The target was a Knr4/Smi1-like domain-containing protein from Streptococcus.

Target sequence: MILDILRDNGYKLEEDFSKEVAKAETILGITFAKDYREALAKFGNFEVNNHEFTGVQFENYLNIVVATVDNREYCHEDTTKMYVIEELGVDGIAIWQNSKGEIFQTIPRKEVKPEKIYDTFLEYLENEVLDSK

Starting nanobody (VHH) sequence: EVKLVESGGGLVQPGGSLRLSCAASGFTGITLLDGWYRQTPGKQRDLVADILALGGPEYGDSVKGRFTISRDNTKNTVYLQMNSLKPEDTAVYYCARLVRENRQLITYWGQGTQVTVSS

Folding the sequences together gives this model.
């Protein structure tokens, strides 16, 4: 389970961010996938194996609204149906999720469609974050 | 410098109406939403209504059907039309604007305008 991975990687369940999550969904005009929504509701923001994921606790570049709004300005219009879960820090590459839980990658070029890379956040974590070579 | 200035508050009898205005100036960041909050002494500010910059309004349960939030972009002004006012609507009403600025979320607040509903 995603929550077990997050707990095992140093985050603790201390607060309930459900209201902040709901507000972010309203601002972005999108419903977060269940796995990501539950993680944000319990942790606010989180990090796994030095990957910093967007959330609702911080109000800086790690805020999911900030990251999503900023990246949508440079990316294909299909990203209006997605939210940024991670900025890789290389060439403006961002990782997104849609409401179905599917994971996409973009480059900052409006004419280039997001590329689906995984079916779930767990698959992204397992292949790119926890077992990256 | 950024400013939010509320006006339109006052004393009104139960069942009456008031229209609040919030004039915004000096903003350079991307506006995400505008809202109205209210506060009585000793309590937290409660959401009354908000309106997305690119979308529609949402209302607190206690004001649905009686209050209407709207935005006039040509005047950079947000309004709260308050109808069928009740004594429990008595509060200081604050305008707020949520802005994305320099890779941060920032909430700006007005100074507030008093609304008193009493016979």
């Amino acid at each position: 389970m995603i929550l077990d991975i997050l707990r095992d990687n140093g985050y603790k369940l201390e607060e309930d961010f459900s209201k902040e999550v709901a507000k972010a969904e309203t601002i972005l005009g999108i419903t977060f996938a269940k796995d990501y929504r539950e993680a944000l509701a319990k942790f606010g923001n989180f990090e796994v194996n030095n990957h910093e994921f967007t959330g609702v606790q911080f109000e800086n570049y790690l805020n999911i609204v900030v990251a999503t709004v900023d990246n949508r300005e440079y990316c294909h219009e299909d990203t209006t149906k997605m939210y940024v879960i991670e900025e890789l820090g290389v060439d403006g590459i961002a990782i997104w999720q849609n409401s179905k839980g599917e994971i996409f990658q973009t480059i900052p070029r409006k004419e280039v469609k997001p590329e689906k890379i995984y079916d779930t956040f767990l698959e992204y974590l397992e292949n790119e974050v926890l077992d990256s070579k | 410098e950024v400013k939010l200035v509320e006006s339109g508050g006052g004393l009104v009898q139960p069942g009456g109406s008031l229209r609040l205005s919030c004039a915004a100036s000096g903003f350079t960041g991307i506006t995400l939403l505008d809202g109205w909050y209210r506060q009585t002494p000793g309590k937290q500010r409660d959401l009354v209504a908000d309106i997305l910059a690119l979308g529609g309004p949402e209302y607190g349960d206690s004001v649905k059907g009686r209050f209407t939030i709207s935005r006039d972009n040509t005047k950079n002004t947000v309004y709260l039309q308050m109808n069928s006012l009740k004594p429990e609507d008595t509060a200081v009403y604050y305008c707020a604007r949520l802005v994305r600025e320099n890779r941060q979320l920032i909430t700006y607040w007005g100074q507030g305008t008093q609304v008193t509903v009493s016979s």

All structures and effects on binding described here were computed predictions rather than measurements.

## Variant 1: positions 30, 100 and 103

Ile30Lys/Arg100Asn/Arg103His raised the nanobody's predicted affinity and became the parent sequence. In CDR1, Ile30 had only grazed target Glu73, whereas Lys30 lay against target Val69. In CDR3, Asn100 and His103 hydrogen-bonded to target Asp70, replacing the arginines' salt bridges, and position 103 also lost its bridge to target Glu87. The new Val69 contact may have offset these losses, but no substitution could be credited individually.

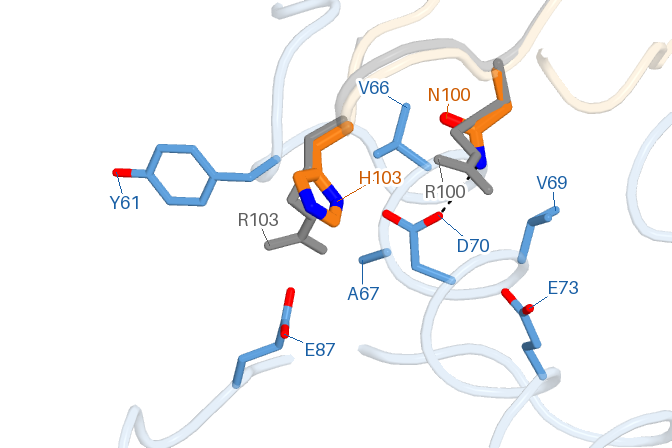
Arg103His and Arg100Asn near target Tyr61, Val66, Asp70 and Glu87, with old side chains in gray, new ones in orange and target residues in blue. Dashes in these pictures mark polar contacts in a single prediction; some don't hold up in repeat predictions, and the text doesn't count them.

## Variant 2: positions 32 and 52

Leu32Ile/Leu52Val left predicted affinity essentially unchanged, so the parent sequence was kept. In CDR1, Ile32 retained target Ile27 and added Val65, while the shorter Val52 in CDR2 kept target Ile27 but lost Thr26. Both substitutions preserved aliphatic side chains on a largely nonpolar surface, and their effects may have been small or may have cancelled.

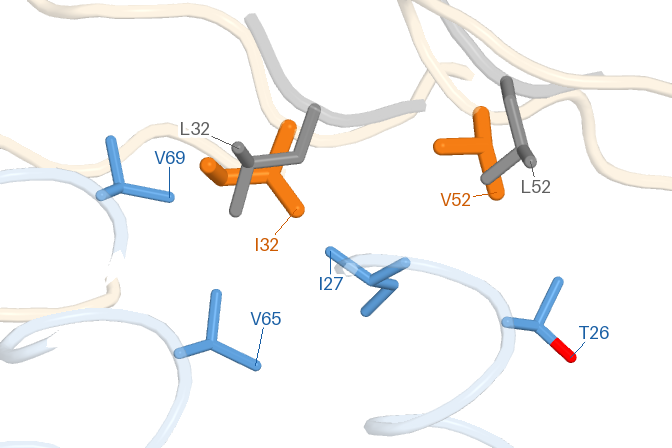
Leu32Ile/Leu52Val beside target Thr26, Ile27, Val65 and Val69.

## Variant 3: position 52

Leu52Thr was computed to be favorable and was carried forward. Like leucine, threonine rested on the target's helical Thr26 and Ile27. Nearby, binder Leu32 gained contact with target Val65, and binder Leu33 no longer lay against Ile27. A small, partly polar side chain may have let the loops settle differently while retaining the Thr26 contact that valine had lacked.

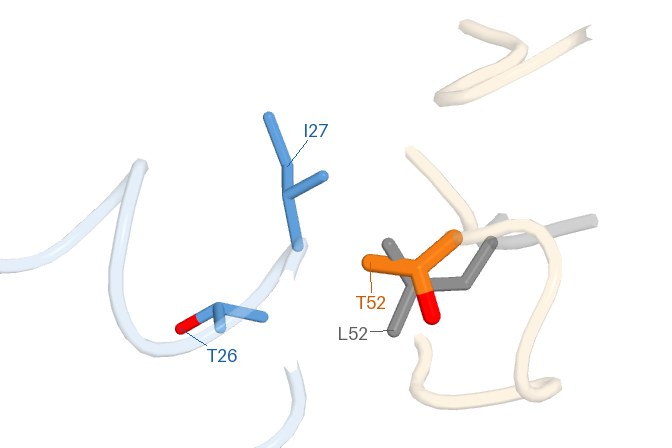
Leu52Thr with target Thr26 and Ile27.

## Variant 4: position 104

Predicted affinity fell with Gln104Ile, which was not retained. Both side chains at this CDR3 position merely brushed the target. The neighboring His103 gained packing against target Asp70 but lost its backbone hydrogen bond to target Tyr61. Isoleucine branches close to the main chain and may have disturbed the loop shape needed for that bond.

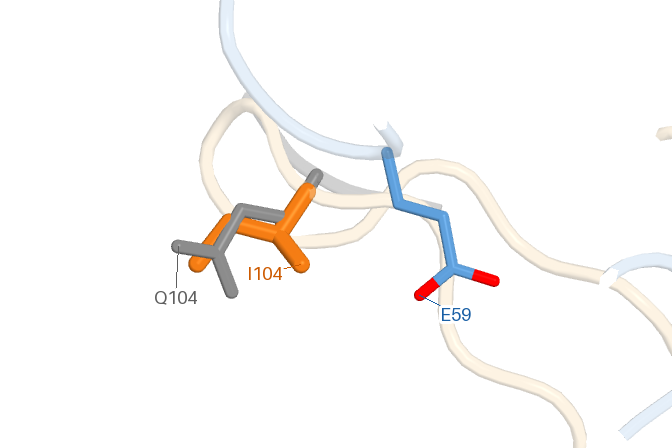
Gln104Ile near target Glu59, with the previous binder superimposed on the new pose.

## Variant 5: positions 100 and 103

With Asn100Val/His103Arg, predicted affinity rose, giving a new parent sequence. Val100 gave up the hydrogen bond to target Asp70 but remained against target Val66, a natural nonpolar partner. The restored Arg103 kept the backbone bond to target Tyr61, lay against Tyr61 and Asp70, and formed salt bridges with Asp70 and Glu87. Binder Lys30 also paired with target Glu73. Better charge matching probably contributed, although the two substitutions were not separated.

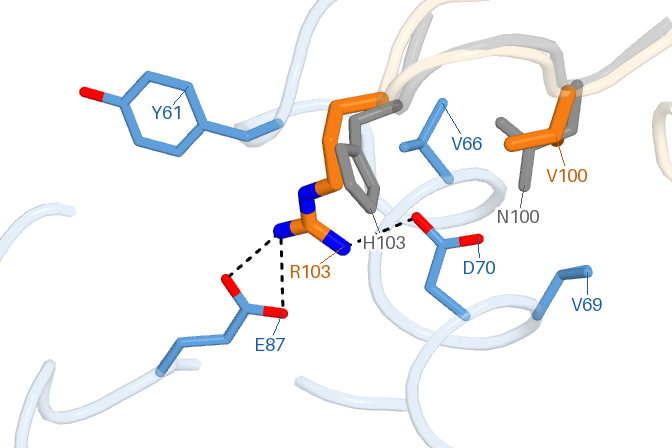
Asn100Val/His103Arg among target Tyr61, Val66, Asp70 and Glu87.

## Variant 6: positions 32, 103 and 104

Leu32Met/Arg103Phe/Gln104Lys was computed to be strongly unfavorable and was dropped. Met32 extended its contacts to target Val69, and Lys104 remained peripheral. Phe103 preserved the backbone bond to target Tyr61, but its uncharged ring could not form salt bridges with Asp70 and Glu87. Leaving those carboxylates without their partner was a plausible cause.

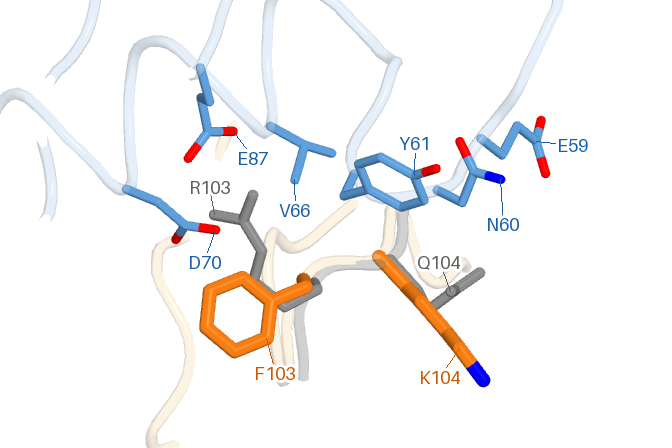
Arg103Phe and Gln104Lys near target Glu59, Tyr61, Asp70 and Glu87.

## Variant 7: position 33

Leu33Asn lowered predicted affinity, and leucine stayed. Both residues at this CDR1 position made only glancing contact with target Lys23, so the contacts did not explain the result. Leucine may have helped support the binder's own loop.

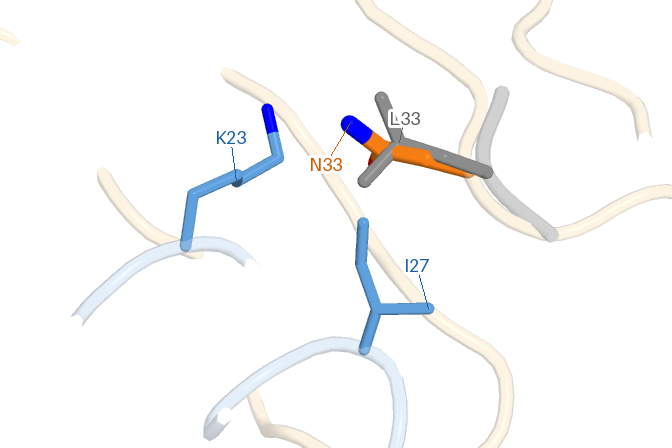
Leu33Asn beside target Lys23 and Ile27.

## Variant 8: positions 33 and 98

Leu33Ser/Leu98Lys was computed to be unfavorable and was set aside. Leu33 had lightly touched target Lys23, as Leu98 in CDR3 had touched target Ile27. Neither replacement held a stable contact, although binder Val100 gained one with target Val69. These leucines may have provided a nonpolar backing for the interface that polar residues could not supply.

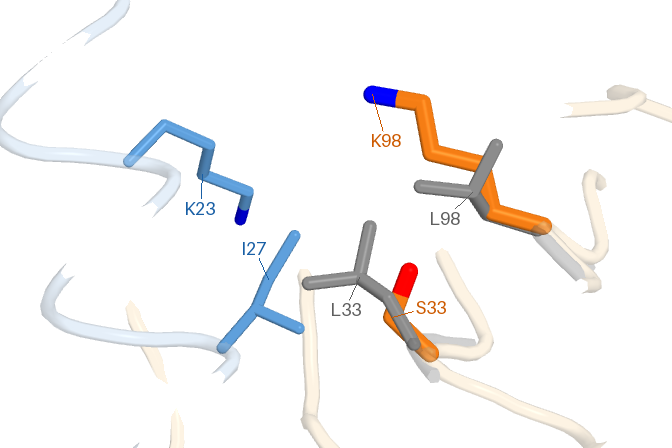
Leu33Ser/Leu98Lys with target Lys23 and Ile27.

## Variant 9: positions 32 and 33

Predicted affinity fell sharply for Leu32Lys/Leu33Asp, leaving the parent sequence in place. Asp33 gained a salt bridge to target Lys23, and Lys32 kept target Ile27 while exchanging Val65 for Val69. Meanwhile, binder Lys30 lost its hold on target Val69 and Glu73, including the salt bridge. Placing a charge among nonpolar residues and displacing Lys30 probably cost more than the new ion pair returned.

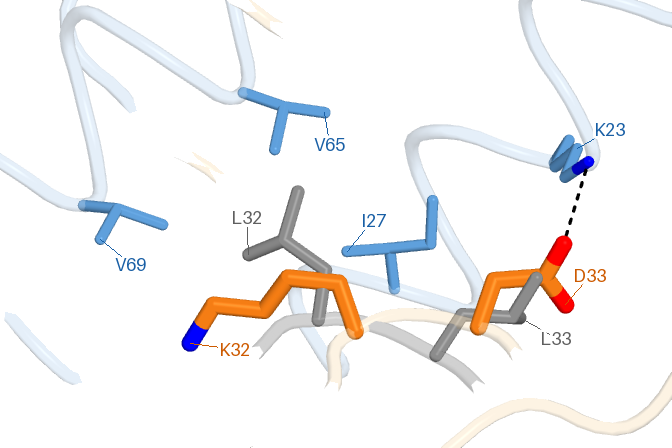
Leu32Lys/Leu33Asp near target Lys23, Ile27, Val65 and Val69.

## Variant 10: positions 30, 100 and 105

Lys30Trp/Val100Leu/Leu105Ile caused a large fall in predicted affinity and was discarded. Trp30 stayed on target Val69 but could not pair with Glu73, while Leu100 added a Val69 contact. In CDR3, Ile105 retained target Val66 and the backbone bond to Glu59 but no longer nestled against Glu59 or Asn63. Either the missing charge or the altered branching could have outweighed the added hydrophobic bulk.

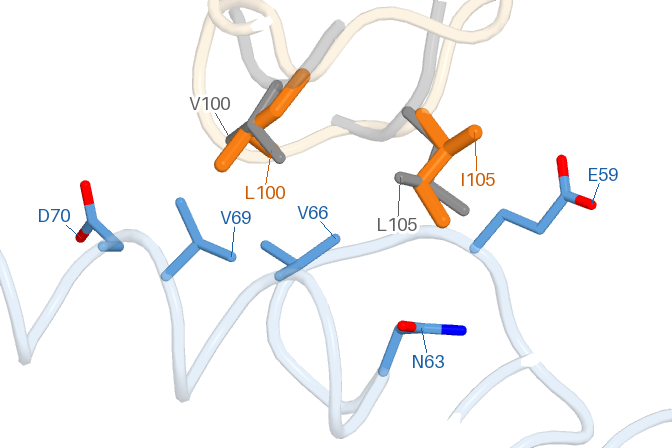
Val100Leu and Leu105Ile beside target Glu59, Asn63, Val66 and Val69.

## Variant 11: position 105

Leu105Gly was computed to be highly unfavorable and was not kept. The backbone hydrogen bond to target Glu59 survived, but the packing against Glu59, Asn63 and Val66 vanished with the side chain. Binder Arg103 also lost its packing and salt bridge with target Asp70. Although binder Leu32 and Val100 both reached target Val69, the result suggested that leucine filled space and steadied CDR3 in a way flexible glycine could not.

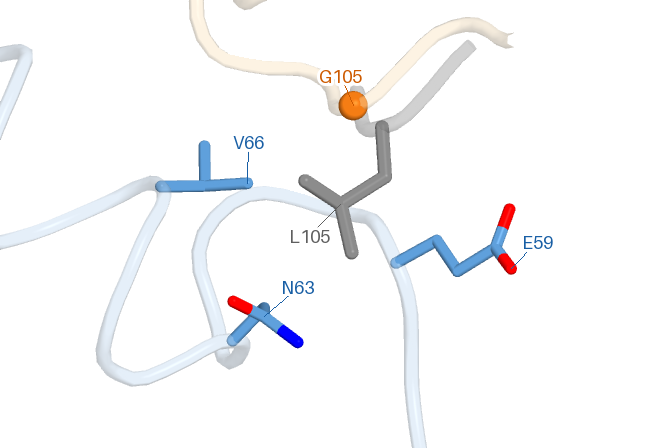
Leu105Gly with target Glu59, Asn63 and Val66.

## Variant 12: position 105

Predicted affinity fell with Leu105Val, so leucine was retained. Valine kept both the backbone bond and the packing at target Glu59 but fell short of Asn63 and Val66, and binder Arg103 lost its packing against target Asp70. The penalty was milder than for glycine, consistent with a partly filled site.

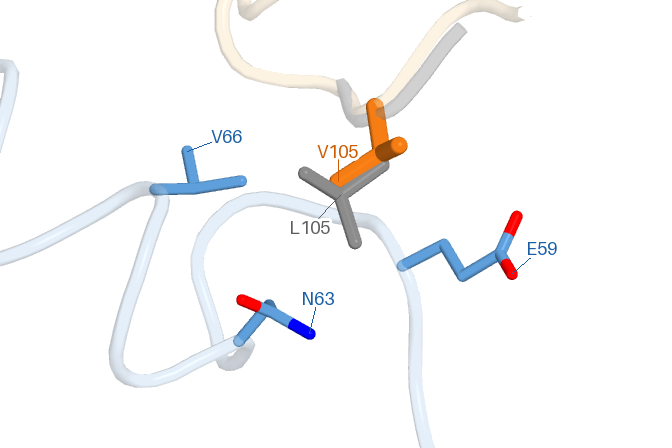
Leu105Val with target Glu59, Asn63 and Val66.

## Variant 13: position 104

Gln104Glu was computed to be roughly neutral and was not adopted. Like glutamine, glutamate only skimmed target Glu59, Asn60 and Val66. Tolerance of a negative charge, set beside the penalty for isoleucine, suggested that shape or polarity mattered more here than charge.

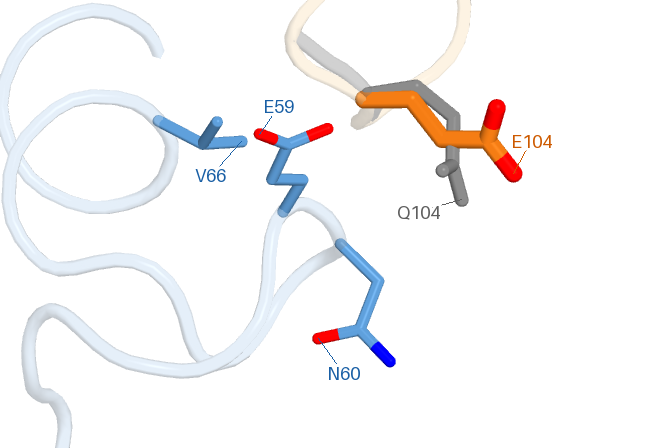
Gln104Glu near target Glu59, Asn60 and Val66.

## Variant 14: positions 98 and 100

Leu98Lys/Val100Phe lowered predicted affinity steeply and was rejected. Lys98 formed a salt bridge with target Glu59, and Phe100 spread from target Val66 onto Val69 and Asp70. Elsewhere, binder Arg103 lost its backbone bond to target Tyr61, and binder Lys30 and Leu32 lost packing against target Glu73 and Val65, respectively. The new contacts seemed to come at the expense of the overall fit, perhaps because the ring wedged the surfaces apart.

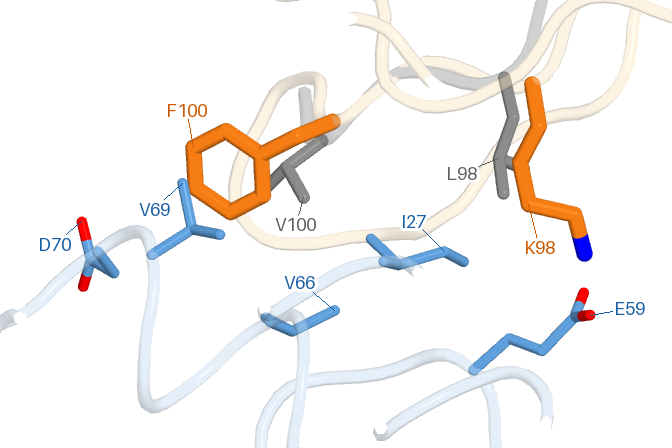
Leu98Lys/Val100Phe among target Ile27, Glu59, Val66, Val69 and Asp70.

## Variant 15: positions 54 and 103

Leu54Arg/Arg103Tyr was computed to be very unfavorable, and the parent sequence stood. In CDR2, Leu54 had grazed target Ile27, Leu28 and Gly29, whereas Arg54 found no lasting partner, and binder Thr52 slipped off Ile27. Tyr103 kept the backbone bond to target Tyr61 but, like phenylalanine, lacked the bridges to Asp70 and Glu87. Losses in either loop could have contributed.

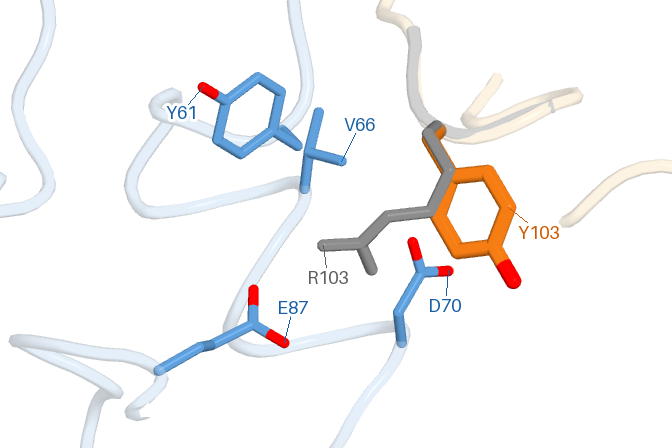
Arg103Tyr beside target Tyr61, Val66, Asp70 and Glu87.

## Variant 16: positions 103 and 105

With Arg103Gln/Leu105Arg, predicted affinity fell substantially, and neither substitution was kept. Gln103 maintained the contacts with target Tyr61 but lost those with Asp70 and Glu87. Arg105 touched the same residues as leucine and added a salt bridge to target Glu59. A positive charge at 105 apparently could not stand in for one at 103, and may have carried its own cost.

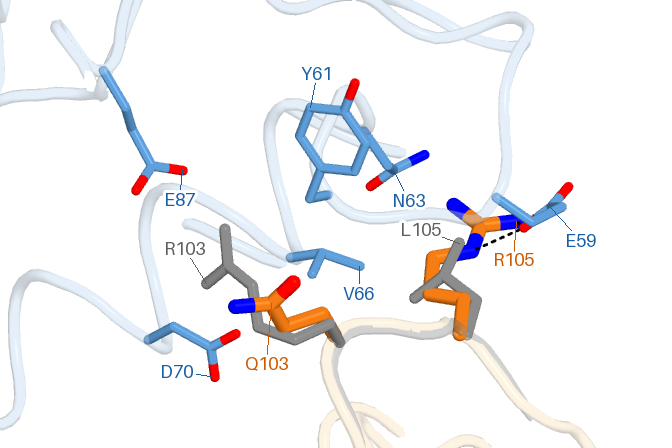
Arg103Gln/Leu105Arg near target Glu59, Tyr61, Asn63, Asp70 and Glu87.

## Variant 17: positions 98 and 105

Leu98Val/Leu105Val reduced predicted affinity and was not carried forward. Val98 lost leucine's faint contact with target Ile27, although binder Leu33 now settled against that residue. Val105 again failed to reach target Asn63 and Val66. Because Leu105Val alone had been unfavorable, the effect of Leu98Val remained unclear.

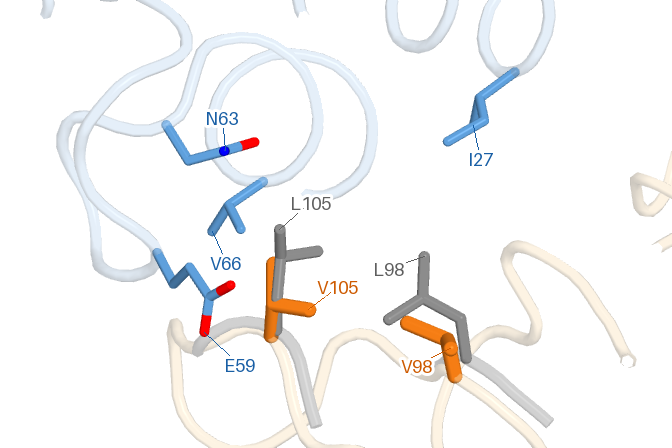
Leu98Val/Leu105Val with target Ile27, Glu59, Asn63 and Val66.

## Variant 18: positions 52, 54 and 105

Thr52Gln/Leu54Lys/Leu105Arg was computed to be strongly unfavorable and was discarded. The variant could not be placed reliably on the target, so its contacts could not be interpreted. Longer polar or charged side chains may have disrupted both the CDR2 contact around target Ile27 and the CDR3 contact around target Val66.

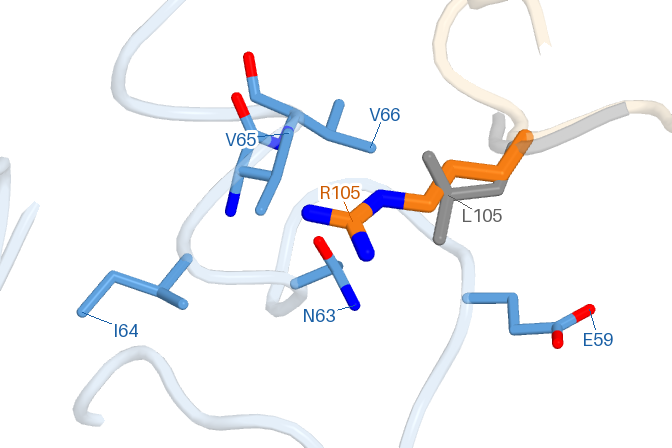
Leu105Arg near target Glu59, Asn63 and Val66, with the variant superimposed on the earlier design's pose.

## The final design and what the predictions favored

Variant 5 was the best design overall. It differed from the start by Ile30Lys/Leu52Thr/Arg100Val and had a much higher predicted affinity, with a confidently modelled interface.

Final sequence: EVKLVESGGGLVQPGGSLRLSCAASGFTGKTLLDGWYRQTPGKQRDLVADITALGGPEYGDSVKGRFTISRDNTKNTVYLQMNSLKPEDTAVYYCARLVVENRQLITYWGQGTQVTVSS

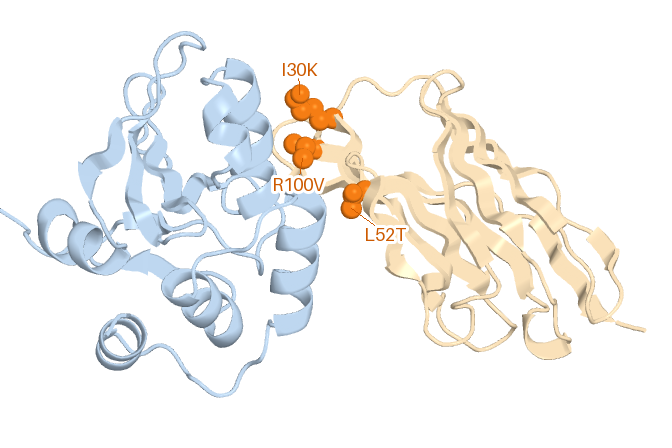
The final complex, with the target in pale blue, the binder in pale orange and side chains that differ from the start as orange spheres.

The predictions favored a binder that covered the target's nonpolar helical residues with modestly sized side chains: Leu32 on target Ile27 and Val65, Thr52 on target Thr26 and Ile27, and Val100 on target Val66. Position 105 was best served by leucine, which spanned target Glu59, Asn63 and Val66. The main chain at binder positions 103 and 105 hydrogen-bonded to the target loop at Tyr61 and Glu59.

Complementary charges completed the site. Binder Arg103 bridged target Asp70 and Glu87, and binder Lys30 paired with target Glu73, though neither position was varied alone. Binder Asp50 and Glu58, never substituted, both paired with target Lys23.

The predictions argued against shortening Leu105, making Leu33 polar or placing isoleucine at 104, where glutamine and glutamate were both tolerated. Combined substitutions also cautioned against lysine at 32 or 98, positive charge at 54 or 105, and phenylalanine, tyrosine or tryptophan where tried at 30, 100 and 103. An added salt bridge or a broader contact brought no predicted benefit when it came with the loss of these established interactions.